Scientist: The target is profilin from Anopheles: MTSAAGVSKEEVAKIVQGFDKTELLTSGGVTLAGQRYIYLSGTDRVIRAKLGKTGVHCMKTQQAVIVSIYEEPVQPQQAASIVEKLGDYLITCGY

The starting nanobody, numbered sequentially along its chain: QVQLVESVGGLVQPGDSLRLSCAASGPDFDTYIMAWFRQVPGKEREFVSHISSSGRTGYADSVEGRFTISRDSAKRTVYLQMNTLAPEDTAAYYCAAIDVYAYSSSFPAIIPSWGQGTLVTVSS

Folding the sequences together gives this model.
Amino acid sequence: MTSAAGVSKEEVAKIVQGFDKTELLTSGGVTLAGQRYIYLSGTDRVIRAKLGKTGVHCMKTQQAVIVSIYEEPVQPQQAASIVEKLGDYLITCGY
Amino acid sequence: QVQLVESVGGLVQPGDSLRLSCAASGPDFDTYIMAWFRQVPGKEREFVSHISSSGRTGYADSVEGRFTISRDSAKRTVYLQMNTLAPEDTAAYYCAAIDVYAYSSSFPAIIPSWGQGTLVTVSS
């Protein structure tokens, strides 16, 4: 079963695991909606990947993982800021 | 994948009203949380309003009482009615469709999609 955006349970689970076990993503990339993105960087809270003009910014919060797919001209810093603000708002709402 | 197209914004006077719309294409409109954000050049994008799939709404303190969000499932459209506009409301307004995807063994995934934005200018 997939999300409304076409992302599968297996794809999300691998990203969530990849915050703690980076080799899952560095060796196989970050797959979302059937597209494989090249791993760029990550911390225990943030994963970044890219495929051509399309980027992926994943942020782990206490209760969720926010998966933002963005495209040029949106820059990585703008994508991170947008994701953080959305996350803060959703936490306030009980998500 | 959902695509979002905001209506043309506008140039208005302080105290005026303006209604923005955002048309969603693609399946599953009724499953998204729909939201509006805005961004003043040089500043971070900020939350304005949301409406859940069940119709529950929320607003930023700065717009509560003046702005109203609504959705129309038949037209697959979300609206932002902006009343009593002031120069500080000048910004690019962005529509967002937020897919909250729960899976049984892990954290839910939150997957936003964004429109291209529409400029609203309130003269000073």

Colleague: All structures and binding outcomes here are computed predictions, not measurements.

Scientist: What does Y103Q do? The binder's CDR3 tyrosine rests on the target's helical K9 and V12.

Colleague: The predicted effect is negative. Glutamine makes no lasting contact, suggesting this patch favors a broad ring over a flexible polar chain.

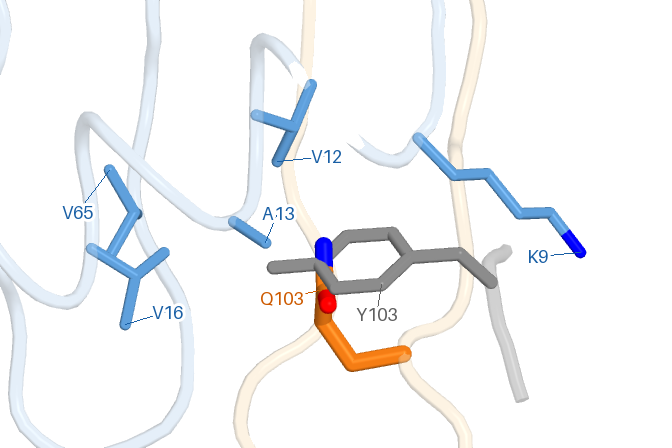
Y103Q near target K9 and V12, with the old side chain gray, the new orange and the target blue. Dashes in these pictures mark polar contacts in a single prediction; the text goes by what most predictions agree on, which may be fewer bonds.

Scientist: And Y32F/F107I/P112N? In CDR1, Y32 touches target A4; in CDR3, F107 meets target K60, Q63 and A64, and P112 meets target S68 and L86.

Colleague: This mutant is predicted to weaken binding greatly. No reliable pose emerges, and the three edits cannot be judged separately.

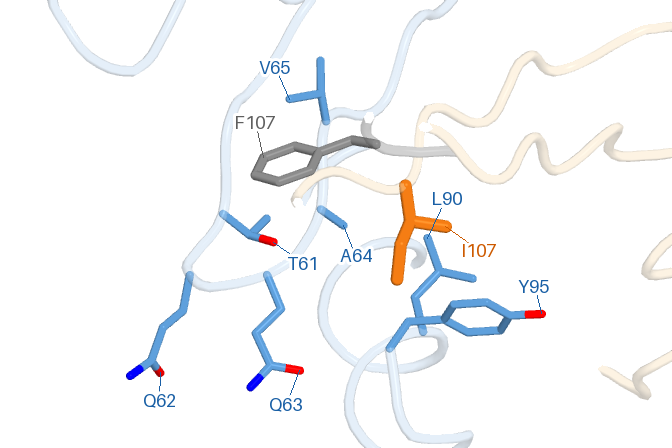
F107I beside target Q63, A64 and V65.

Scientist: What about I111L, where the CDR3 isoleucine touches target V7?

Colleague: The predicted effect is positive, making this the current lead. Leucine packs against target strand residue V67, while binder F37, P108 and P112 gain target Y89, Y95 and I66, respectively. Binder I33 and D99 lose some contacts, but moving the side chain's branch outward may seat the loop better.

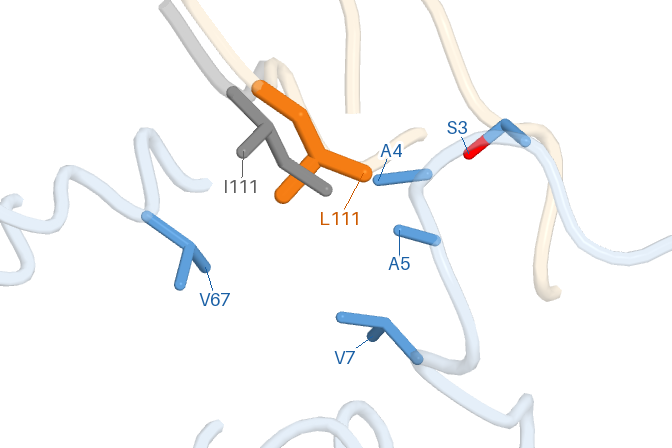
I111L with target V7 and V67.

Scientist: Next is Y101G/Y103M/L111Y, all in CDR3. Y101 covers the target's N-terminal residues and V12 and hydrogen-bonds to its K9 backbone. Y103 now spans target K9, V12, A13 and V16, and L111 meets target V67.

Colleague: Predicted binding weakens sharply, with no dependable pose. Removing both rings may strip the helix of cover, though crowding at binder position 111 could contribute.

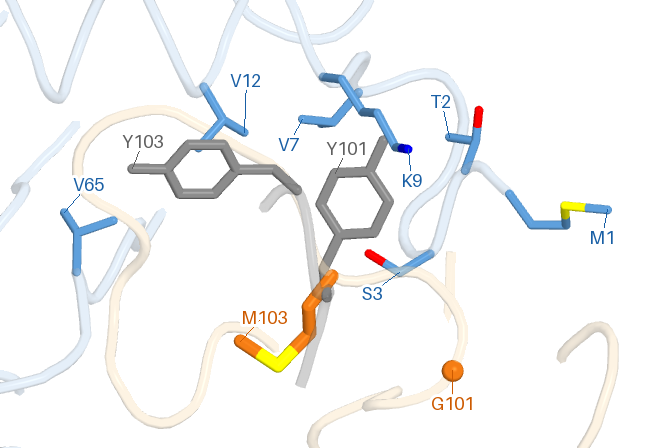
Y101G and Y103M, overlaid on the lead's pose, near target K9 and V12.

Scientist: How does P112V fare? The proline lies against target I66, S68 and L86.

Colleague: It is predicted to weaken binding. Unlike proline, valine has a backbone NH, and it forms backbone hydrogen bonds with target V67 and I69. However, proline's packing disappears and binder F37 leaves target Y89, which may outweigh those bonds.

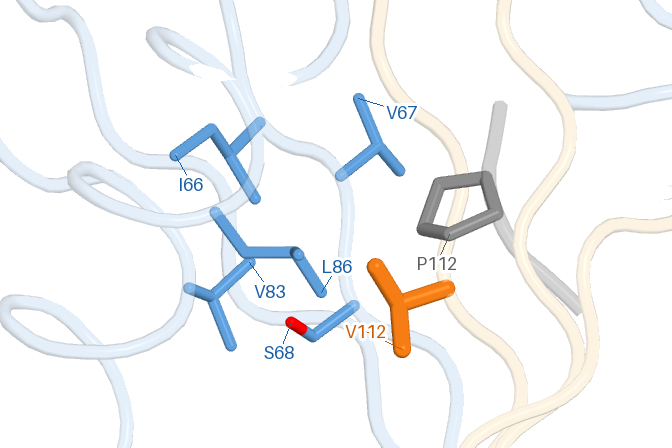
P112V beside target I66, S68 and L86.

Scientist: Take Y103T/A109L/L111E. Y103 lies along the target helix, A109 in CDR3 touches target V12, and L111 touches target V67.

Colleague: The predicted effect is strongly negative, and the pose is uncertain. A lost ring, extra bulk or a charge against valine could each be responsible.

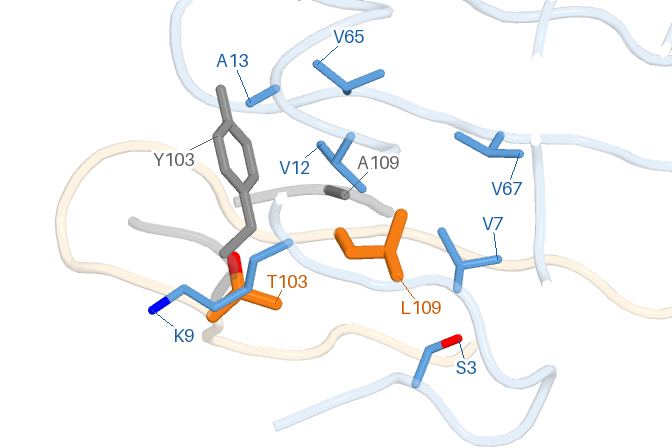
A109L and Y103T near target K9, V12 and V67.

Scientist: And I33M in CDR1, where isoleucine only grazes target Y89?

Colleague: Here the predicted effect is negative. Methionine merely brushes target Y89 and L90. Binder I110 gains target Y95, but L111 loses target V67, so the cost may be indirect.

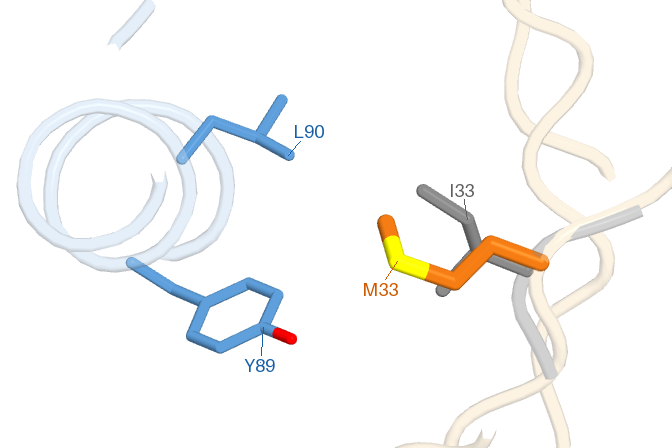
I33M with target Y89 and L90.

Scientist: What happens with S52N/Y103W/F107T? S52 in CDR2 has no stable contact, Y103 spans target K9 to V16, and F107 touches target V16, K60 and Q63 through V65.

Colleague: Together they are predicted to strengthen binding, and all three join I111L in the current lead. N52 stays unengaged, W103 covers the same helix residues, T107 keeps only target A64, and binder I98 gains target Y89. Tryptophan's larger ring may cover the helix better, but this mutant cannot apportion credit.

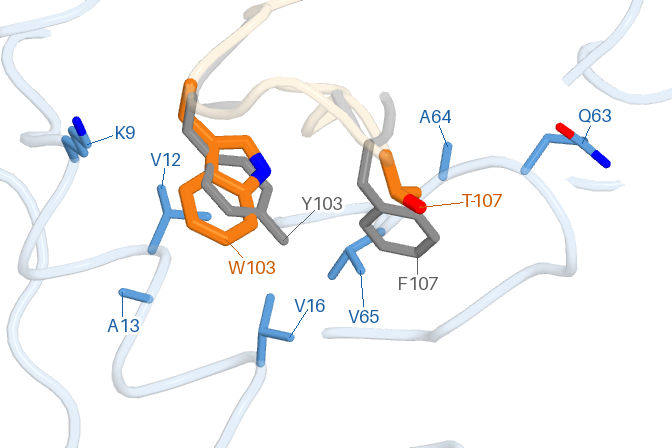
F107T and Y103W with target V12, V16 and A64.

Scientist: Suppose W103Y restores tyrosine, where tryptophan touches target K9, V12, A13 and V16?

Colleague: That is predicted to weaken binding substantially. Tyrosine now reaches only target K9 and V12. Tryptophan therefore matters in this background, probably by covering the nonpolar A13 and V16 farther along the target helix.

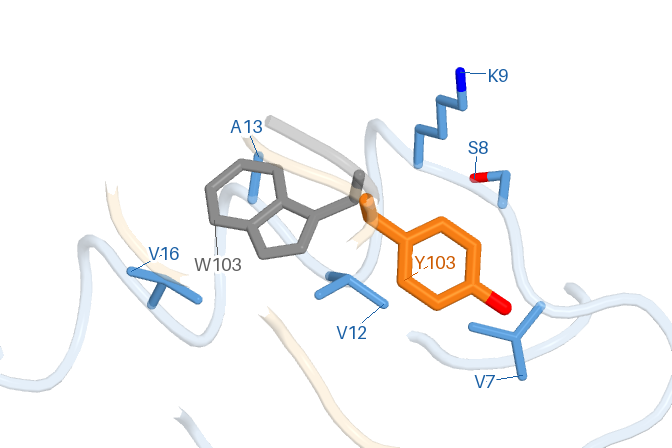
W103Y beside target K9, V12, A13 and V16.

Scientist: Consider I98L/Y101D/P108Y in CDR3. I98 touches target L86 and Y89; Y101, target T2, S3, K9 and V12; and P108, target A64, V65 and Y95.

Colleague: The predicted effect is large and negative. The pose moves, L98 keeps only target L86, and D101 disengages. Y108 retains proline's partners and adds a backbone bond to target Q63, but binder W103 and A109 lose helix contacts. Reduced helix coverage is a plausible cause.

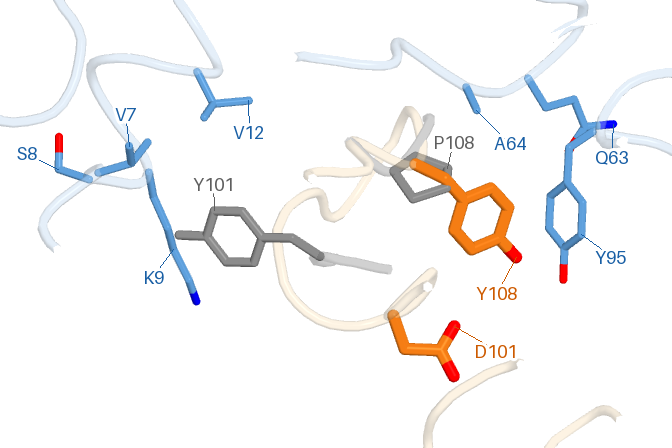
P108Y and Y101D near target K9, A64 and Y95.

Scientist: What of V100L? This CDR3 valine leans on the target's terminal Y95.

Colleague: Binding is predicted to weaken. Leucine still meets Y95, but binder I98 loses target Y89, perhaps because the longer side chain nudges the loop.

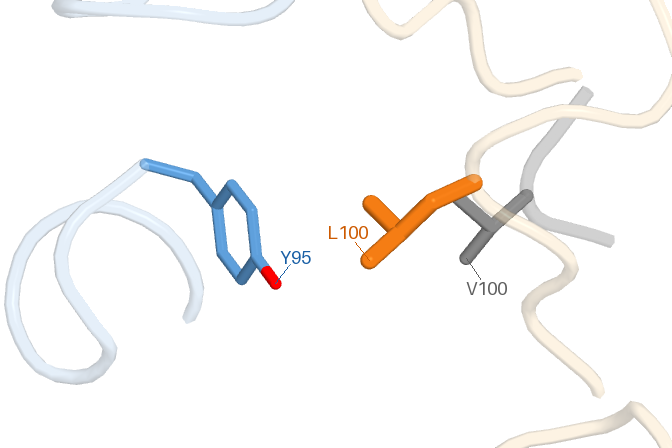
V100L against target Y95.

Scientist: And P112L, replacing the proline that sits on target I66, S68 and L86?

Colleague: Its predicted effect is strongly negative. Leucine keeps target S68 and L86 and makes the same backbone bonds as valine. Yet the pose shifts, separating binder F37 from target Y89 and breaking binder E44's salt bridge with target K85. Both replacements suggest that proline's compact, rigid ring helps position the framework.

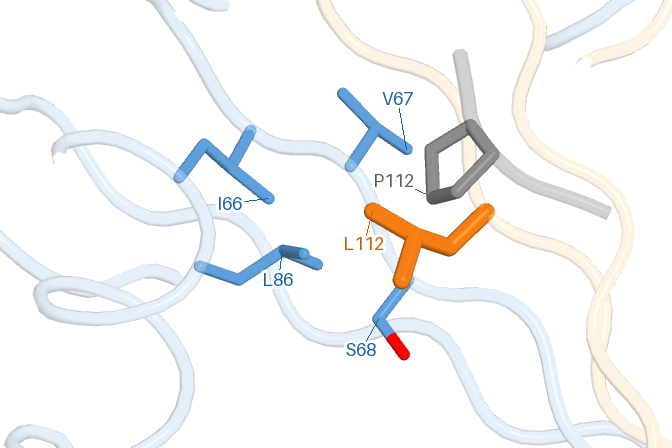
P112L with target I66, V67, S68 and L86.

Scientist: How about Y101L? Tyrosine packs against target T2, S3 and V12 and bonds to the target's K9 backbone.

Colleague: This is predicted to weaken binding markedly. Leucine touches only target M1 and S3. It has neither tyrosine's reach nor its hydroxyl, so hydrophobicity alone appears insufficient.

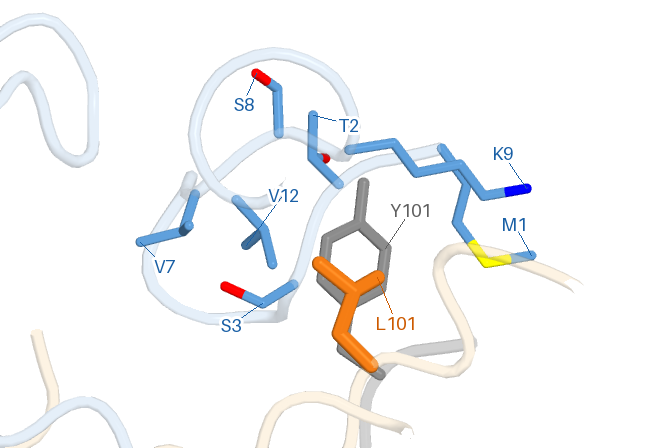
Y101L near target M1, S3, K9 and V12.

Scientist: Now Y101S/W103N/T107W. Both existing rings contact the target's first helix, and T107 touches target A64.

Colleague: The predicted effect is heavily negative. In a rearranged pose, S101 is unengaged, N103 bonds to the target's Q63 backbone, and W107 moves onto target V7, S8, K9 and V12. A ring arriving from elsewhere apparently cannot compensate.

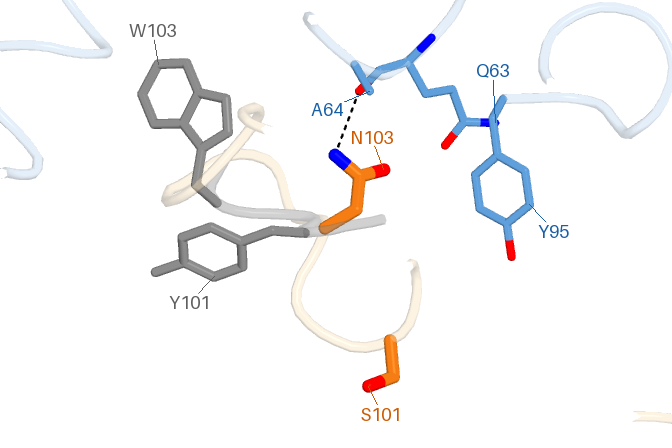
Y101S and W103N, with the old binder overlaid on the new pose, near target Q63, A64 and Y95.

Scientist: What comes of Y32I/Y101G/L111N? Y32 touches target A4, Y101 the target's N-terminus and helix, and L111 target V67.

Colleague: Predicted binding weakens greatly, and no trustworthy pose remains. Losing the ring at 101 or putting an amide against valine could explain it, but neither is isolated.

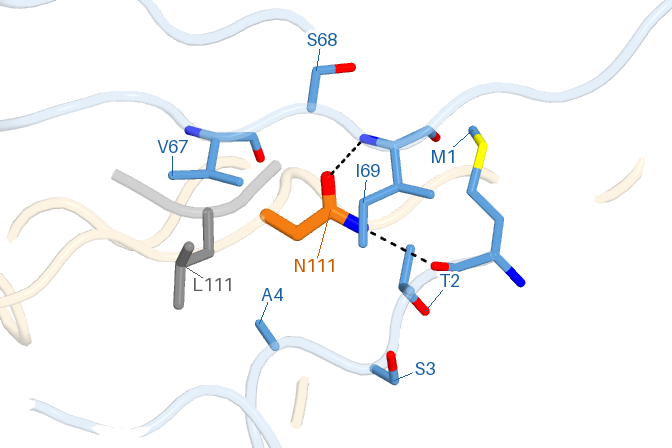
L111N near target V67, S68 and I69.

Scientist: And D99S/W103A/T107I? D99 in CDR3 skims target S3 and A4, W103 covers the target helix, and T107 meets target A64.

Colleague: The predicted effect is decidedly negative, a large loss. S99 and A103 hold no contacts, while I107 touches target Q63 and A64. Given W103Y, the missing tryptophan is a likely contributor.

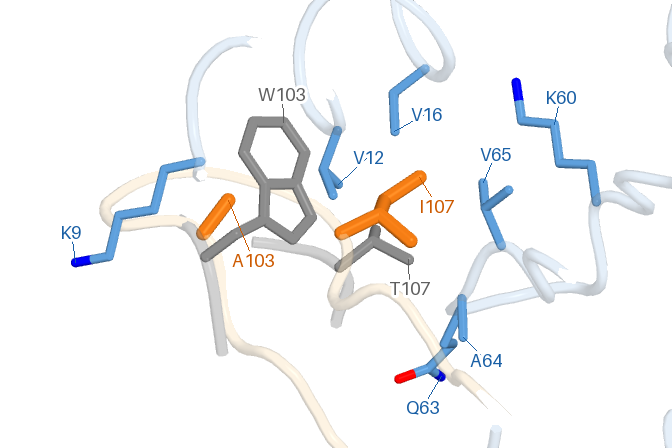
T107I and W103A with target V12, V16, Q63 and A64.

Scientist: What does T107L do alone, with threonine touching just target A64?

Colleague: It is predicted to weaken binding considerably. Leucine spreads over target Q63, A64 and V65, but binder Y101 loses target S3, V12 and the K9 bond. The loop may be pulled out of place. Earlier leads carry phenylalanine here, so size alone is an incomplete explanation.

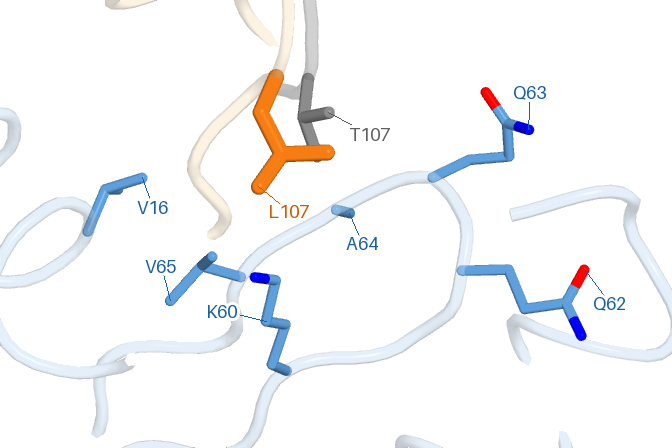
T107L beside target Q63, A64 and V65.

Scientist: And Y101S by itself, at the tyrosine contacting target T2, S3, K9 and V12?

Colleague: The predicted effect is severely negative, leaving no credible pose. Serine keeps a hydroxyl but is far shorter. Taken with Y101L, this suggests the site needs both the ring and its polar tip.

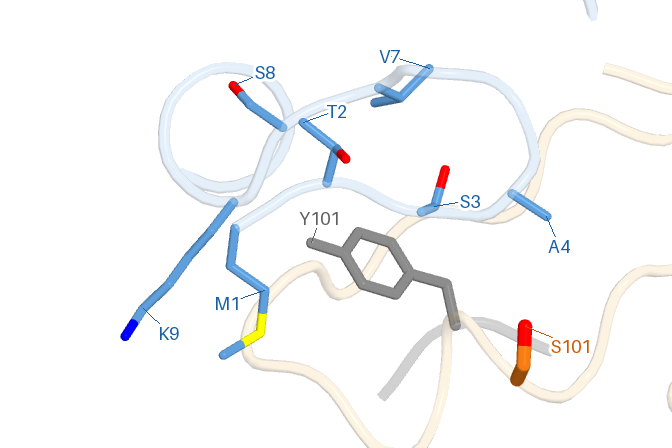
Y101S, overlaid on the lead's pose, near target T2, S3 and K9.

Scientist: What about I110R? This CDR3 isoleucine packs against target A64, I66 and L90, and its backbone pairs with target V65 and V67.

Colleague: Binding is predicted to weaken drastically, and the binder has no convincing placement. Arginine probably forces a long, charged side chain into a nonpolar site, disrupting the strand pairing too.

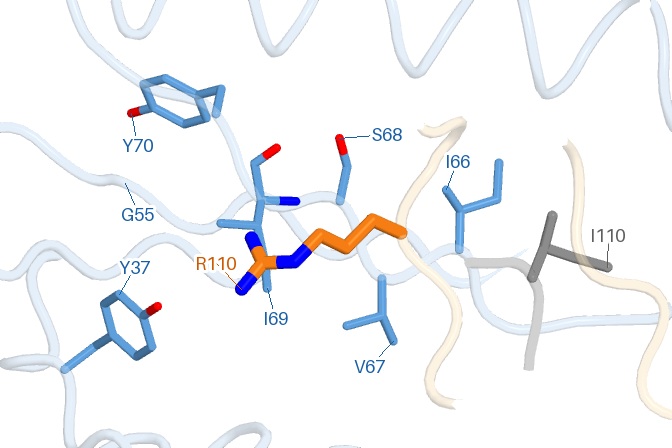
I110R, overlaid on the lead's pose, near target I66, V67 and S68.

Scientist: Which design is best overall?

Colleague: The one carrying S52N/Y103W/F107T/I111L, with a confidently modelled interface and far stronger predicted binding than the start: QVQLVESVGGLVQPGDSLRLSCAASGPDFDTYIMAWFRQVPGKEREFVSHINSSGRTGYADSVEGRFTISRDSAKRTVYLQMNTLAPEDTAAYYCAAIDVYAWSSSTPAILPSWGQGTLVTVSS

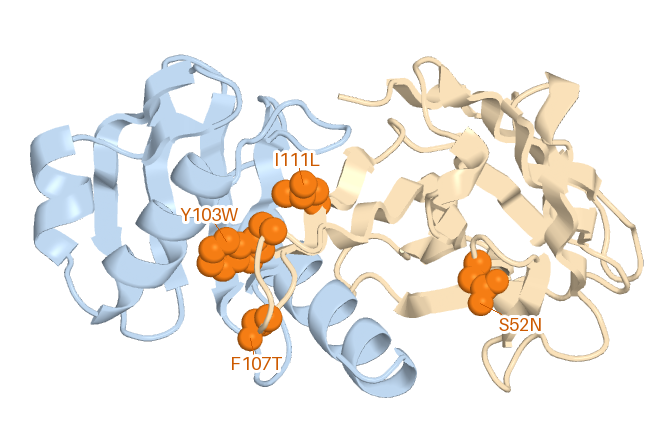
The final complex, with the target pale blue, the binder pale orange and the changed side chains as orange spheres.

Scientist: So what does this target want from a binder?

Colleague: The predictions favor a CDR3 that pairs with the target strand at V65 and V67 while covering the first helix. In the binder, that means tyrosine at 101 to bond with the target's K9 backbone, tryptophan at 103 to reach target A13 and V16, and nonpolar I110 and L111 along the strand. Proline is preferred at 112, valine over leucine at 100, and threonine over leucine at 107.

The modelled interface also uses binder F37, R45, F47, H50, I98 and W114 against the target helix bearing I82, L86 and Y89, with binder E44 pairing with target K85. Most of these are not varied, so their preferences remain open.

The predictions argue against shrinking the rings at 101 and 103, placing charge at 110, and gaining local contacts at 107 or 112 at the expense of the wider fit.